Minibinder design against a Roseitalea porphyridii N-acetyltransferase

Target sequence (possibly one domain of the protein): MVDVASLPIAREEYDGKGRYLIAAPGGATAEMSYSRVNDGLIIIDHTEVPDAFRGTGTGRRLLDQLIADARAANTRIVPLCPFAKAQFDRHPEWVDLLETRVRVKPKPER

Starting minibinder, 81 residues: QRHLNPFEQRMLRFLRRAIRVLFRMMGFPDIQIESDASLPLDDAVKLMGSAVKNAPDTPESRRIKREFERYQAEAARRAAQ

Predicted starting complex, target first:
């Protein structure tokens, strides 16, 4: 039996679409997918955590990695998918990552 | 950013309003497309695509989705000419 908490998180992005994923040996894949609007803005579109990962905190692991990457890249987030929105609602310390205005150019300091 | 033809200008005006409406439905009342910041049409289409996928299913969101689909179909017709 594979400890799913130890499985690595991979990230891929192509043509403005990306995802964070964990693949289990049996073929099940947990993912958090996003759309990249521009260099400073992503939208979390969908989270899929199959039954194989149930009860393991995997959705939160995917989000935590996305958040860490966003902070490192000075990227803002619009958490549209229900899981992500619920997590942001429960974590006021992440408010600095939220995008409240959509801009094409670098946004002013808030 | 390139010049937008009259069709693209109409589409962008629709997208700016529609995105704000849909994001408000999803609990993001402060999301807006600022008039002072140039938003490329391609970025607005990406935002709209995400919004339509995630908005609650209401008569208003269905009307907006249908109108977006009409704009996308017209854009495809013009690109094929």
């Amino acid at each position: 039996m594979v400890d799913v908490a130890s499985l690595p998180i991979a990230r891929e992005e192509y043509d403005g679409k990306g995802r964070y994923l964990i693949a289990a040996p049996g073929g099940a894949t947990a993912e958090m997918s996003y759309s990249r609007v521009n260099d400073g803005l992503i939208i979390i579109d969908h989270t899929e955590v199959p039954d194989a990962f149930r009860g393991t905190g995997t959705g939160r692991r995917l989000l935590d990695q996305l958040i860490a990457d966003a902070r490192a890249a000075n990227t803002r987030i619009v958490p549209l998918c229900p899981f992500a929105k619920a997590q942001f609602d429960r974590h006021p310390e992440w408010v600095d990552l939220l995008e409240t205005r959509v801009r094409v150019k670098p946004k002013p300091e808030r | 950013q390139r010049h937008l033809n009259p069709f693209e200008q109409r589409m962008l005006r629709f997208l700016r309003r529609a995105i704000r409406v849909l994001f408000r439905m999803m609990g993001f009342p402060d999301i807006q497309i600022e008039s002072d910041a140039s938003l490329p049409l391609d970025d607005a289409v990406k935002l709209m695509g995400s919004a339509v996928k995630n908005a609650p299913d209401t008569p208003e969101s269905r009307r907006i989705k249908r109108e977006f689909e009409r704009y996308q179909a017209e854009a495809a017709r013009r690109a094929a000419q």

The site spanned target strands bearing Ser35, Val37, Ile43, Asp45, Val78 and Pro79, the adjoining Leu80 and Lys85, and a loop around Thr100 and Val102. At the start, binder helix 1 and the following loop lay against the Leu80 region, helix 2 ran along the Thr100 loop, and helix 3 crossed Val37, Ile43 and Asp45.

All structures and binding changes described here were computed, and none was measured in the lab. Each round edited the incumbent, meaning the best design so far.

Round 1. Gly27→Gln with Gln32→Lys was predicted to leave binding about the same. In the binder loop, Gly27 had grazed target Lys85, whereas Gln27 formed a backbone hydrogen bond with it. In helix 2, position 32 exchanged a backbone hydrogen bond to target Val102 for packing against Val104. Neither edit was kept.

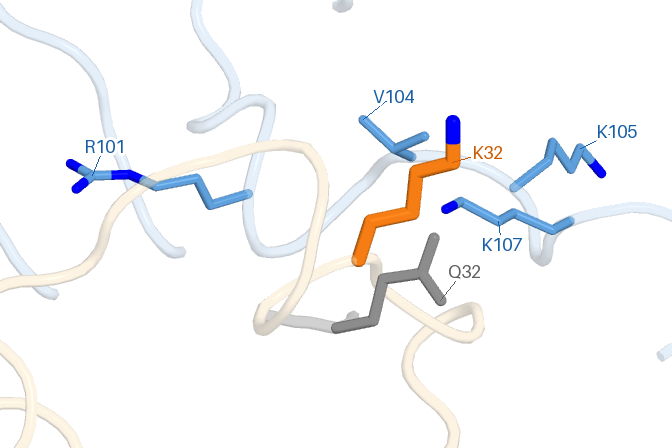
Gln32→Lys near target Arg101, Val104, Lys105 and Lys107, with the old binder laid onto the new pose; the old side chain is gray, the new one orange and target residues blue. Throughout, dashed lines are the polar contacts of just the one model drawn; the discussion ignores those that don't recur across predictions.

Round 2. Ser38→Ala, in helix 2, was neither favored nor disfavored by the calculation. The serine had no stable partner, while the alanine made a backbone hydrogen bond to target Arg101, and binder Phe23 reached target Val102. These additions brought no clear benefit, so the incumbent stayed.

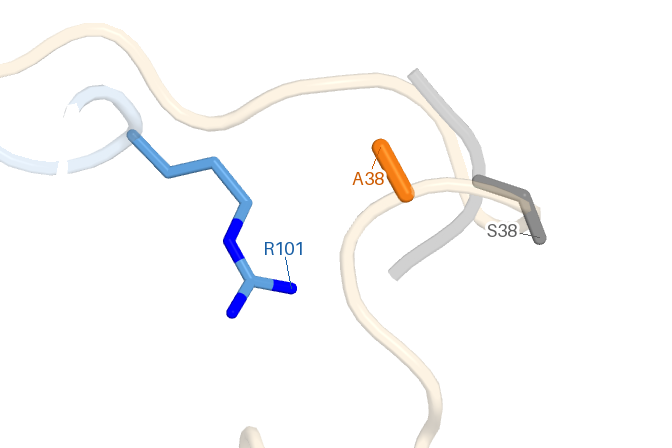
Ser38→Ala near target Arg101, with the old binder laid onto the new pose.

Round 3. Asp30→Glu was not expected to alter affinity and was dropped. This helix 2 edit lengthened the side chain while preserving its charge, and neither acid engaged the target consistently.

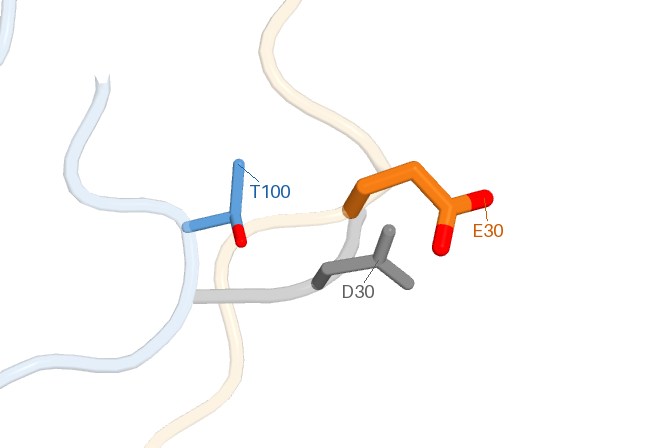
Asp30→Glu near target Thr100.

Round 4. Phe28→Leu with Ile33→Leu left predicted binding essentially unchanged. The binder's loop phenylalanine had packed against target Pro79, Leu80 and Lys85; leucine retained only Lys85. In helix 2, position 33 lost its contact with target Val102, and the pose shifted. A smaller hydrophobic residue at 28 thus seemed tolerable, but the pair was not adopted.

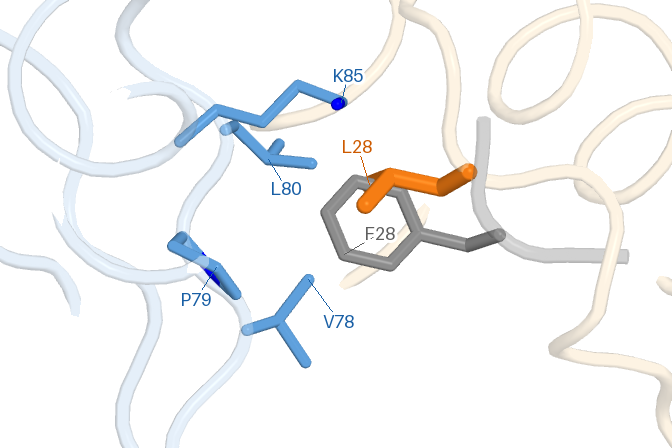
Phe28→Leu near target Val78, Pro79, Leu80 and Lys85.

Round 5. Ala37→Val made no appreciable difference to the calculation. Neither side chain at this helix 2 position held a lasting target contact, and the incumbent kept its alanine.

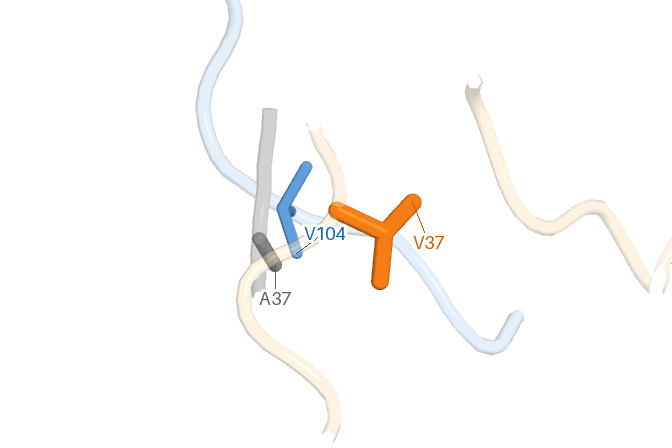
Ala37→Val near target Val104.

Round 6. Ala37→Val with Ser50→Phe was predicted to weaken binding and was discarded. In helix 3, Ser50 had hydrogen-bonded to target Ser35 and Asp45 and rested against Ile43; the variant could not be placed reliably. Since the valine alone had been neutral, the phenylalanine was the likely cause, perhaps because its ring was too bulky for this spot.

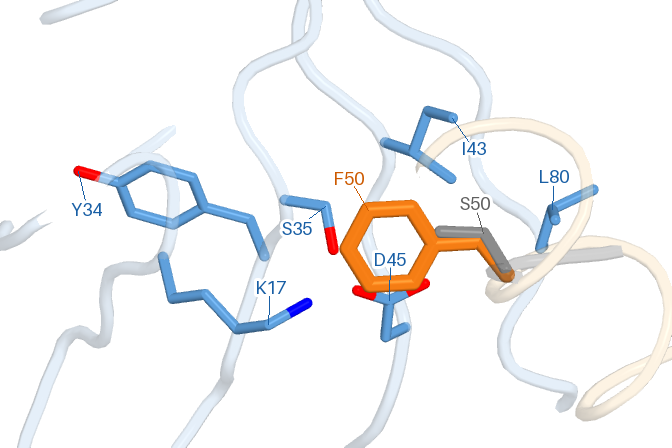
Ser50→Phe near target Lys17, Tyr34, Ser35, Ile43, Asp45 and Leu80, with the variant laid onto the earlier design's pose.

Round 7. Phe28→Glu was disfavored by the calculation and was not kept. The ring had covered target Pro79, Leu80 and Lys85, and with glutamate no dependable binding mode emerged. Despite the nearby lysine, burying a carboxylate against this largely nonpolar patch was probably costly.

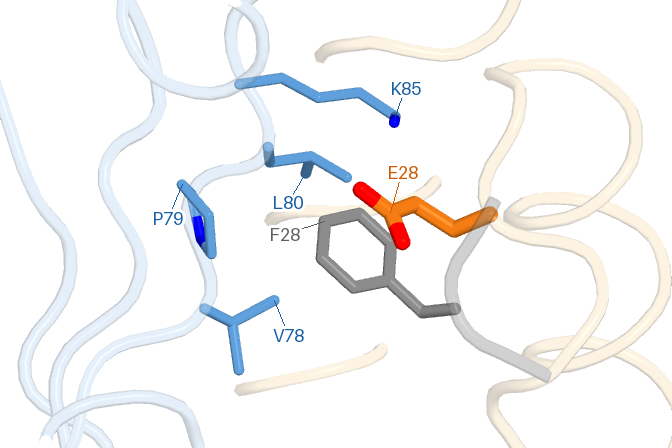
Phe28→Glu near target Val78, Pro79, Leu80 and Lys85.

Round 8. Met26→Gln with Asn54→Leu was expected to reduce affinity. Binder Met26 in helix 1 and Asn54 in helix 3 had both leaned on target Leu80, and the variant's placement was uncertain. Either the added polarity at 26 or the bulkier, nonpolar residue at 54 could have disturbed that packing. Both edits were dropped.

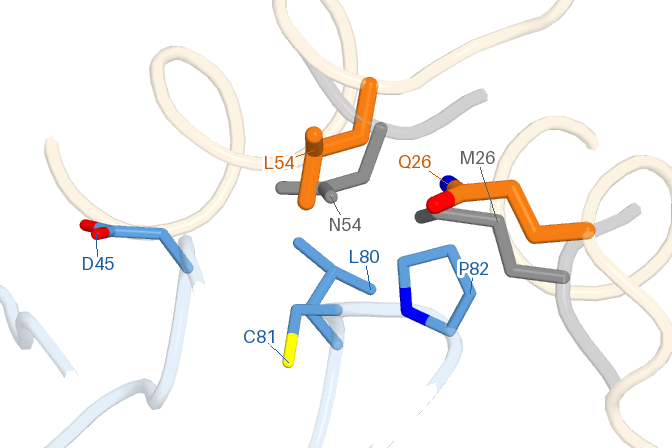
Asn54→Leu and Met26→Gln near target Asp45, Leu80, Cys81 and Pro82.

Round 9. Ser38→Ala with Leu47→Ile was predicted to strengthen binding, and the pair entered the incumbent. In helix 3, Leu47 had packed against target Ile43, while Ile47 reached Val37 as well. Binder Gln32 picked up target Lys105, and Ala38 had no regular partner. The alanine alone had been neutral, which suggested that isoleucine's branching better fitted the hydrophobic strand surface, although that edit was never tried singly.

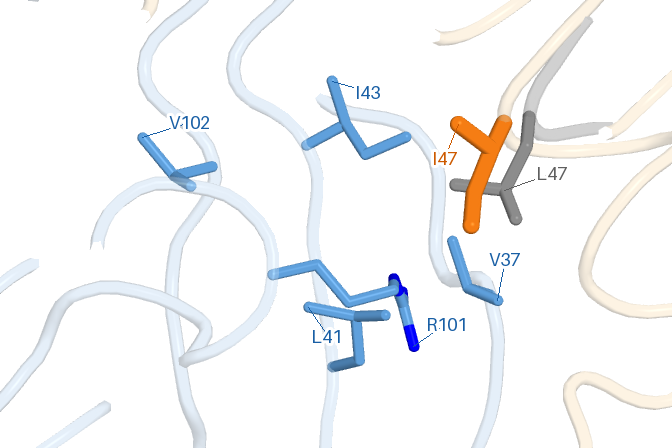
Leu47→Ile near target Val37, Leu41, Ile43, Arg101 and Val102.

Round 10. Asp43→Asn with Ser50→Asp was predicted to destabilize the complex severely and was rejected. Binder Asp43, in helix 3, had packed against target Val37 and hydrogen-bonded to Asn38, while Ser50 had bonded to target Ser35 and Asp45. No credible pose was obtained. Repulsion between the new Asp50 and target Asp45 was a plausible cause, but the lost charge at 43 may also have mattered.

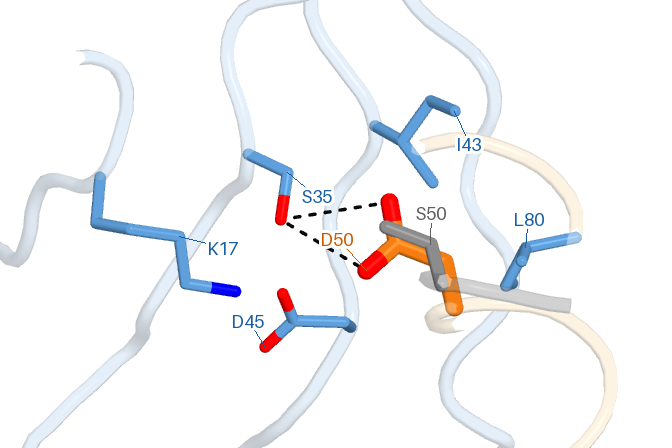
Ser50→Asp near target Lys17, Ser35, Ile43, Asp45 and Leu80.

Round 11. Phe23→Ile with Gln32→Tyr was strongly disfavored by the calculation, and the incumbent stood. From helix 1, Phe23 had spanned target Val78, Leu80 and Val102, and Gln32 had lain against target Lys105. The variant lacked a trustworthy placement. Losing the broad aromatic contact could have explained this, though the round did not separate the edits.

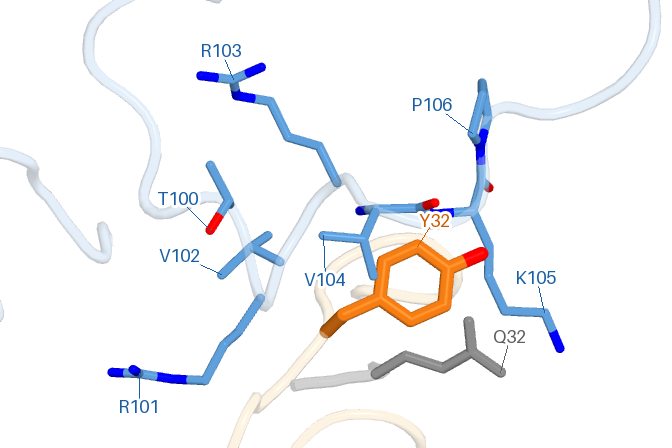
Gln32→Tyr near target Thr100 through Pro106, with the variant laid onto the earlier design's pose.

Round 12. Ile31→Ala with Gly49→Lys was expected to enhance affinity, and both were carried forward. In helix 2, Ile31 had only brushed target Arg101, Val102 and Val104, and Ala31 only brushed Arg103. Position 49 made no persistent contact either way, and binder Gln32 lost target Lys105. The contacts did not explain the gain; replacing glycine may have steadied helix 3.

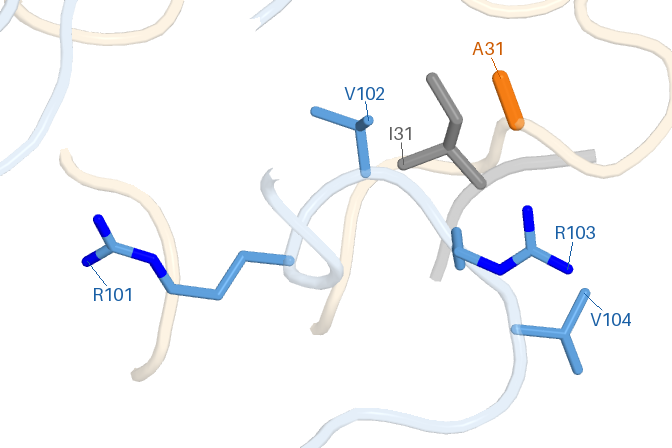
Ile31→Ala near target Arg101, Val102, Arg103 and Val104.

Round 13. Phe23→Ile, now alone, was predicted to weaken binding sharply and was discarded. Without the ring against target Val78, Leu80 and Val102, the binder again had no reliable pose. Hydrophobicity alone seemed insufficient, probably because the shorter, branched isoleucine could not bridge these residues.

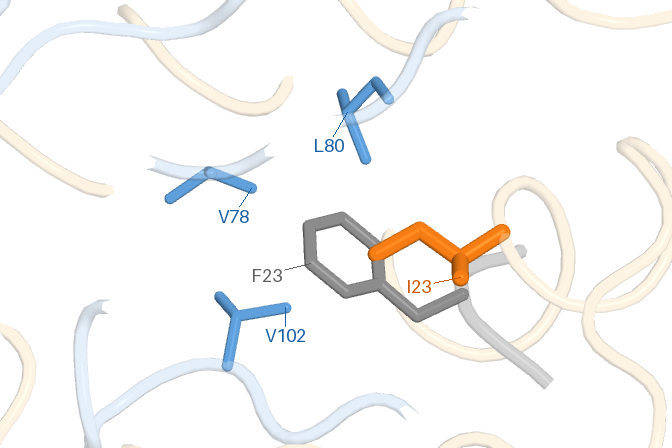
Phe23→Ile near target Val78, Leu80 and Val102.

Round 14. Asn54→Ser had little effect on predicted affinity and was not retained. The asparagine had hydrogen-bonded to the backbone of target Asp45 and touched Leu80; serine kept only the Leu80 contact. That hydrogen bond therefore appeared dispensable.

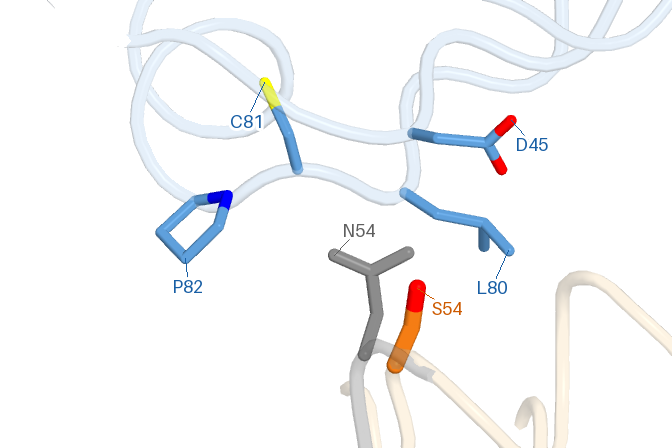
Asn54→Ser near target Asp45, Leu80, Cys81 and Pro82.

Round 15. Ser35→Ala, in binder helix 2, was predicted to stabilize the complex and joined the incumbent. The serine had lacked a consistent partner, whereas alanine packed against target Thr100. The pose shifted: binder Gly27 gained a backbone hydrogen bond to target Lys85, binder Leu39 met target Leu41, and binder Ser50 lost its bond to target Ser35. A small, nonpolar, helix-favoring residue may have let the helix settle against the target loop.

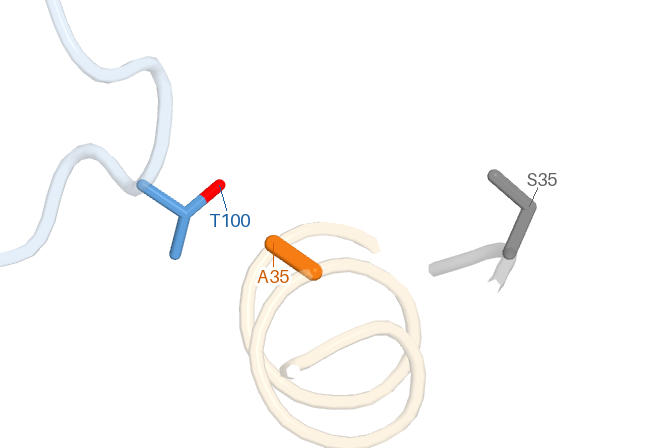
Ser35→Ala near target Thr100, with the old binder laid onto the new pose.

Round 16. Gly27→Glu with Phe28→Tyr was expected to lower affinity, so neither was kept. Glu27 preserved the backbone hydrogen bond to target Lys85. Tyr28 still packed against target Pro79, Leu80 and Lys85 and added a hydrogen bond to the Pro79 backbone. The contacts did not account for the decline, which might have reflected lost loop flexibility or the cost of burying a hydroxyl.

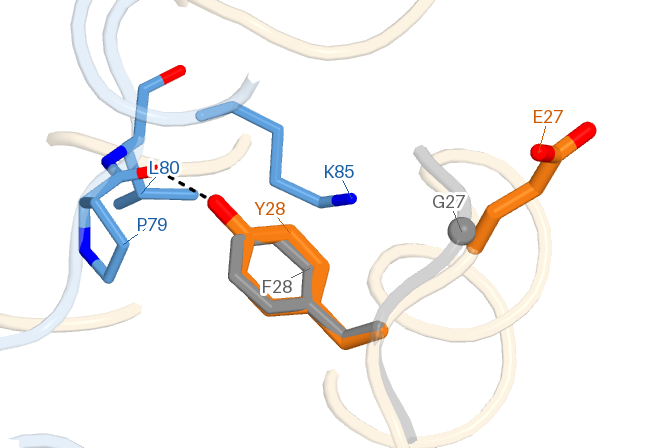
Phe28→Tyr and Gly27→Glu near target Pro79, Leu80 and Lys85.

Round 17. Asp36→Tyr was favored by the calculation and gave a new incumbent. This helix 2 position traded a salt bridge with target Arg76 for packing against Val78. Binder Ala35 also reached target Glu99, and Ile47 regained target Val37. Covering the hydrophobic valine with a ring was apparently worth more than the ion pair.

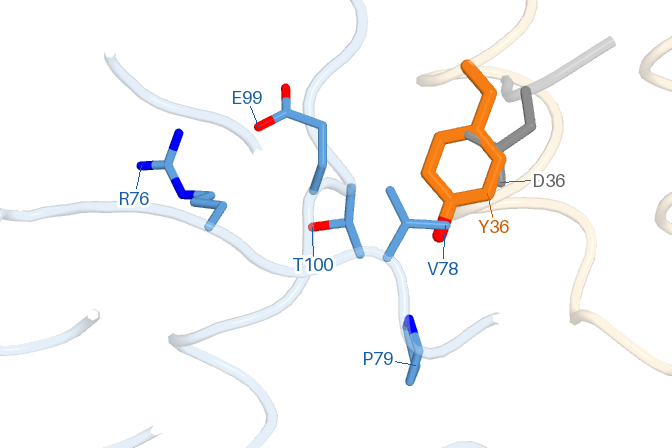
Asp36→Tyr near target Arg76, Val78, Pro79, Glu99 and Thr100.

Round 18. With Pro6→Ala and Ser50→Val, predicted binding held roughly level, and the incumbent remained. Position 6, in helix 1, had no sustained target contact before or after. Val50 gave up the hydrogen bond to target Asp45 but packed against Leu80 as well as Ile43. Binder Asn54 lost its bond to the Asp45 backbone, and binder Asp43 packed against target Asn38. Added packing may have offset the missing hydrogen bonds.

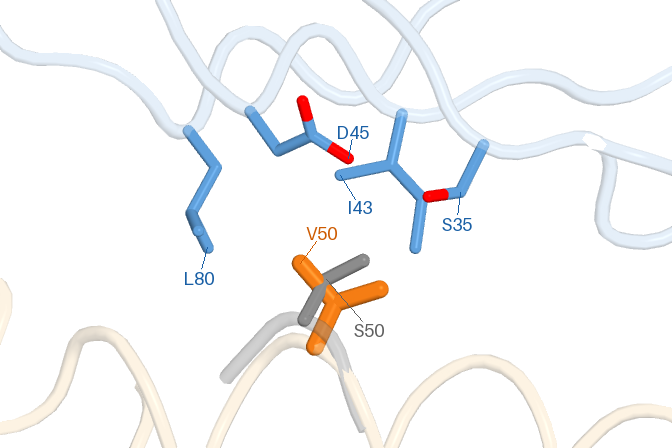
Ser50→Val near target Ser35, Ile43, Asp45 and Leu80.

Round 19. Phe28→Asn with Ala35→His was predicted to destabilize the complex and was rejected. Asn28 lost target Pro79 and Leu80 and only skimmed Lys85. His35 kept target Glu99 and replaced packing against Thr100 with a backbone hydrogen bond, while binder Tyr36 gained packing against Thr100. Lost hydrophobic cover at 28 would fit round 7, but the histidine could have contributed.

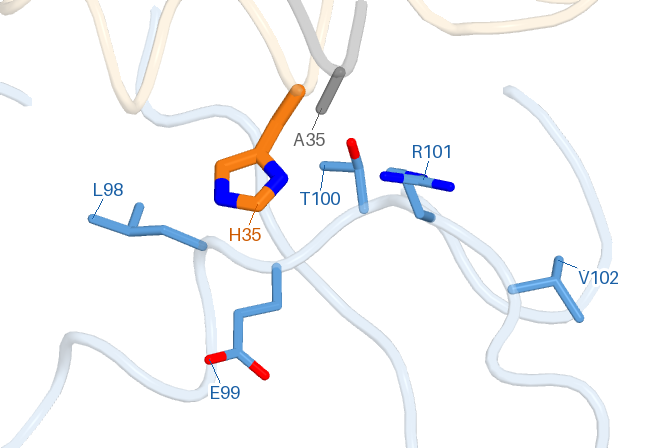
Ala35→His near target Leu98, Glu99, Thr100, Arg101 and Val102.

The best design was the incumbent from round 17, carrying Ile31→Ala, Ser35→Ala, Asp36→Tyr, Ser38→Ala, Leu47→Ile and Gly49→Lys. It was predicted to bind far more strongly than the starting design, and its interface was modelled with confidence.

Final sequence: QRHLNPFEQRMLRFLRRAIRVLFRMMGFPDAQIEAYAALPLDDAVKIMKSAVKNAPDTPESRRIKREFERYQAEAARRAAQ

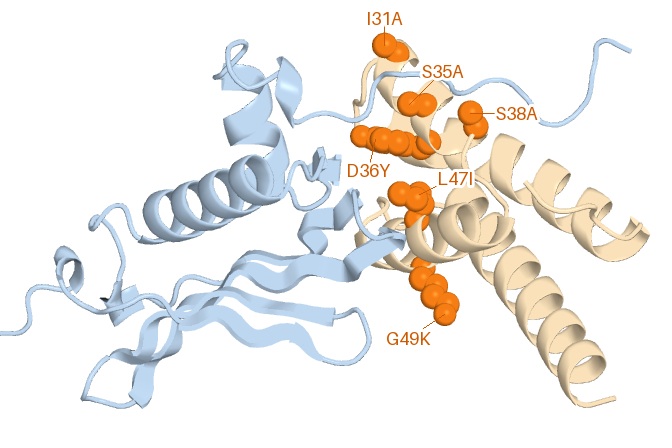
The whole final complex, with the target pale blue, the binder pale orange and side chains that differ from the start shown as orange spheres.

Overall, the predictions favored hydrophobic cover of target Val78, Pro79 and Leu80. This came from phenylalanine at binder 23, a nonpolar residue at 28 (phenylalanine, with leucine tolerated in a pair), methionine at 26 and tyrosine at 36. Along helix 2, they favored alanine at 35 against target Glu99 and Thr100. On helix 3, the preferred design placed Ile47 against target Val37 and Ile43, Asp43 beside target Asn38, and compact, uncharged residues at 50 and 54, whose hydrogen bonds appeared replaceable.

The calculations argued against isoleucine at binder 23 and glutamate at 28. Less directly, because the edits came in pairs, they argued against other polar residues at 28, a bulky or acidic residue at 50, and glutamine at 26 combined with leucine at 54. Extra hydrogen bonds alone were no assurance of better predicted binding.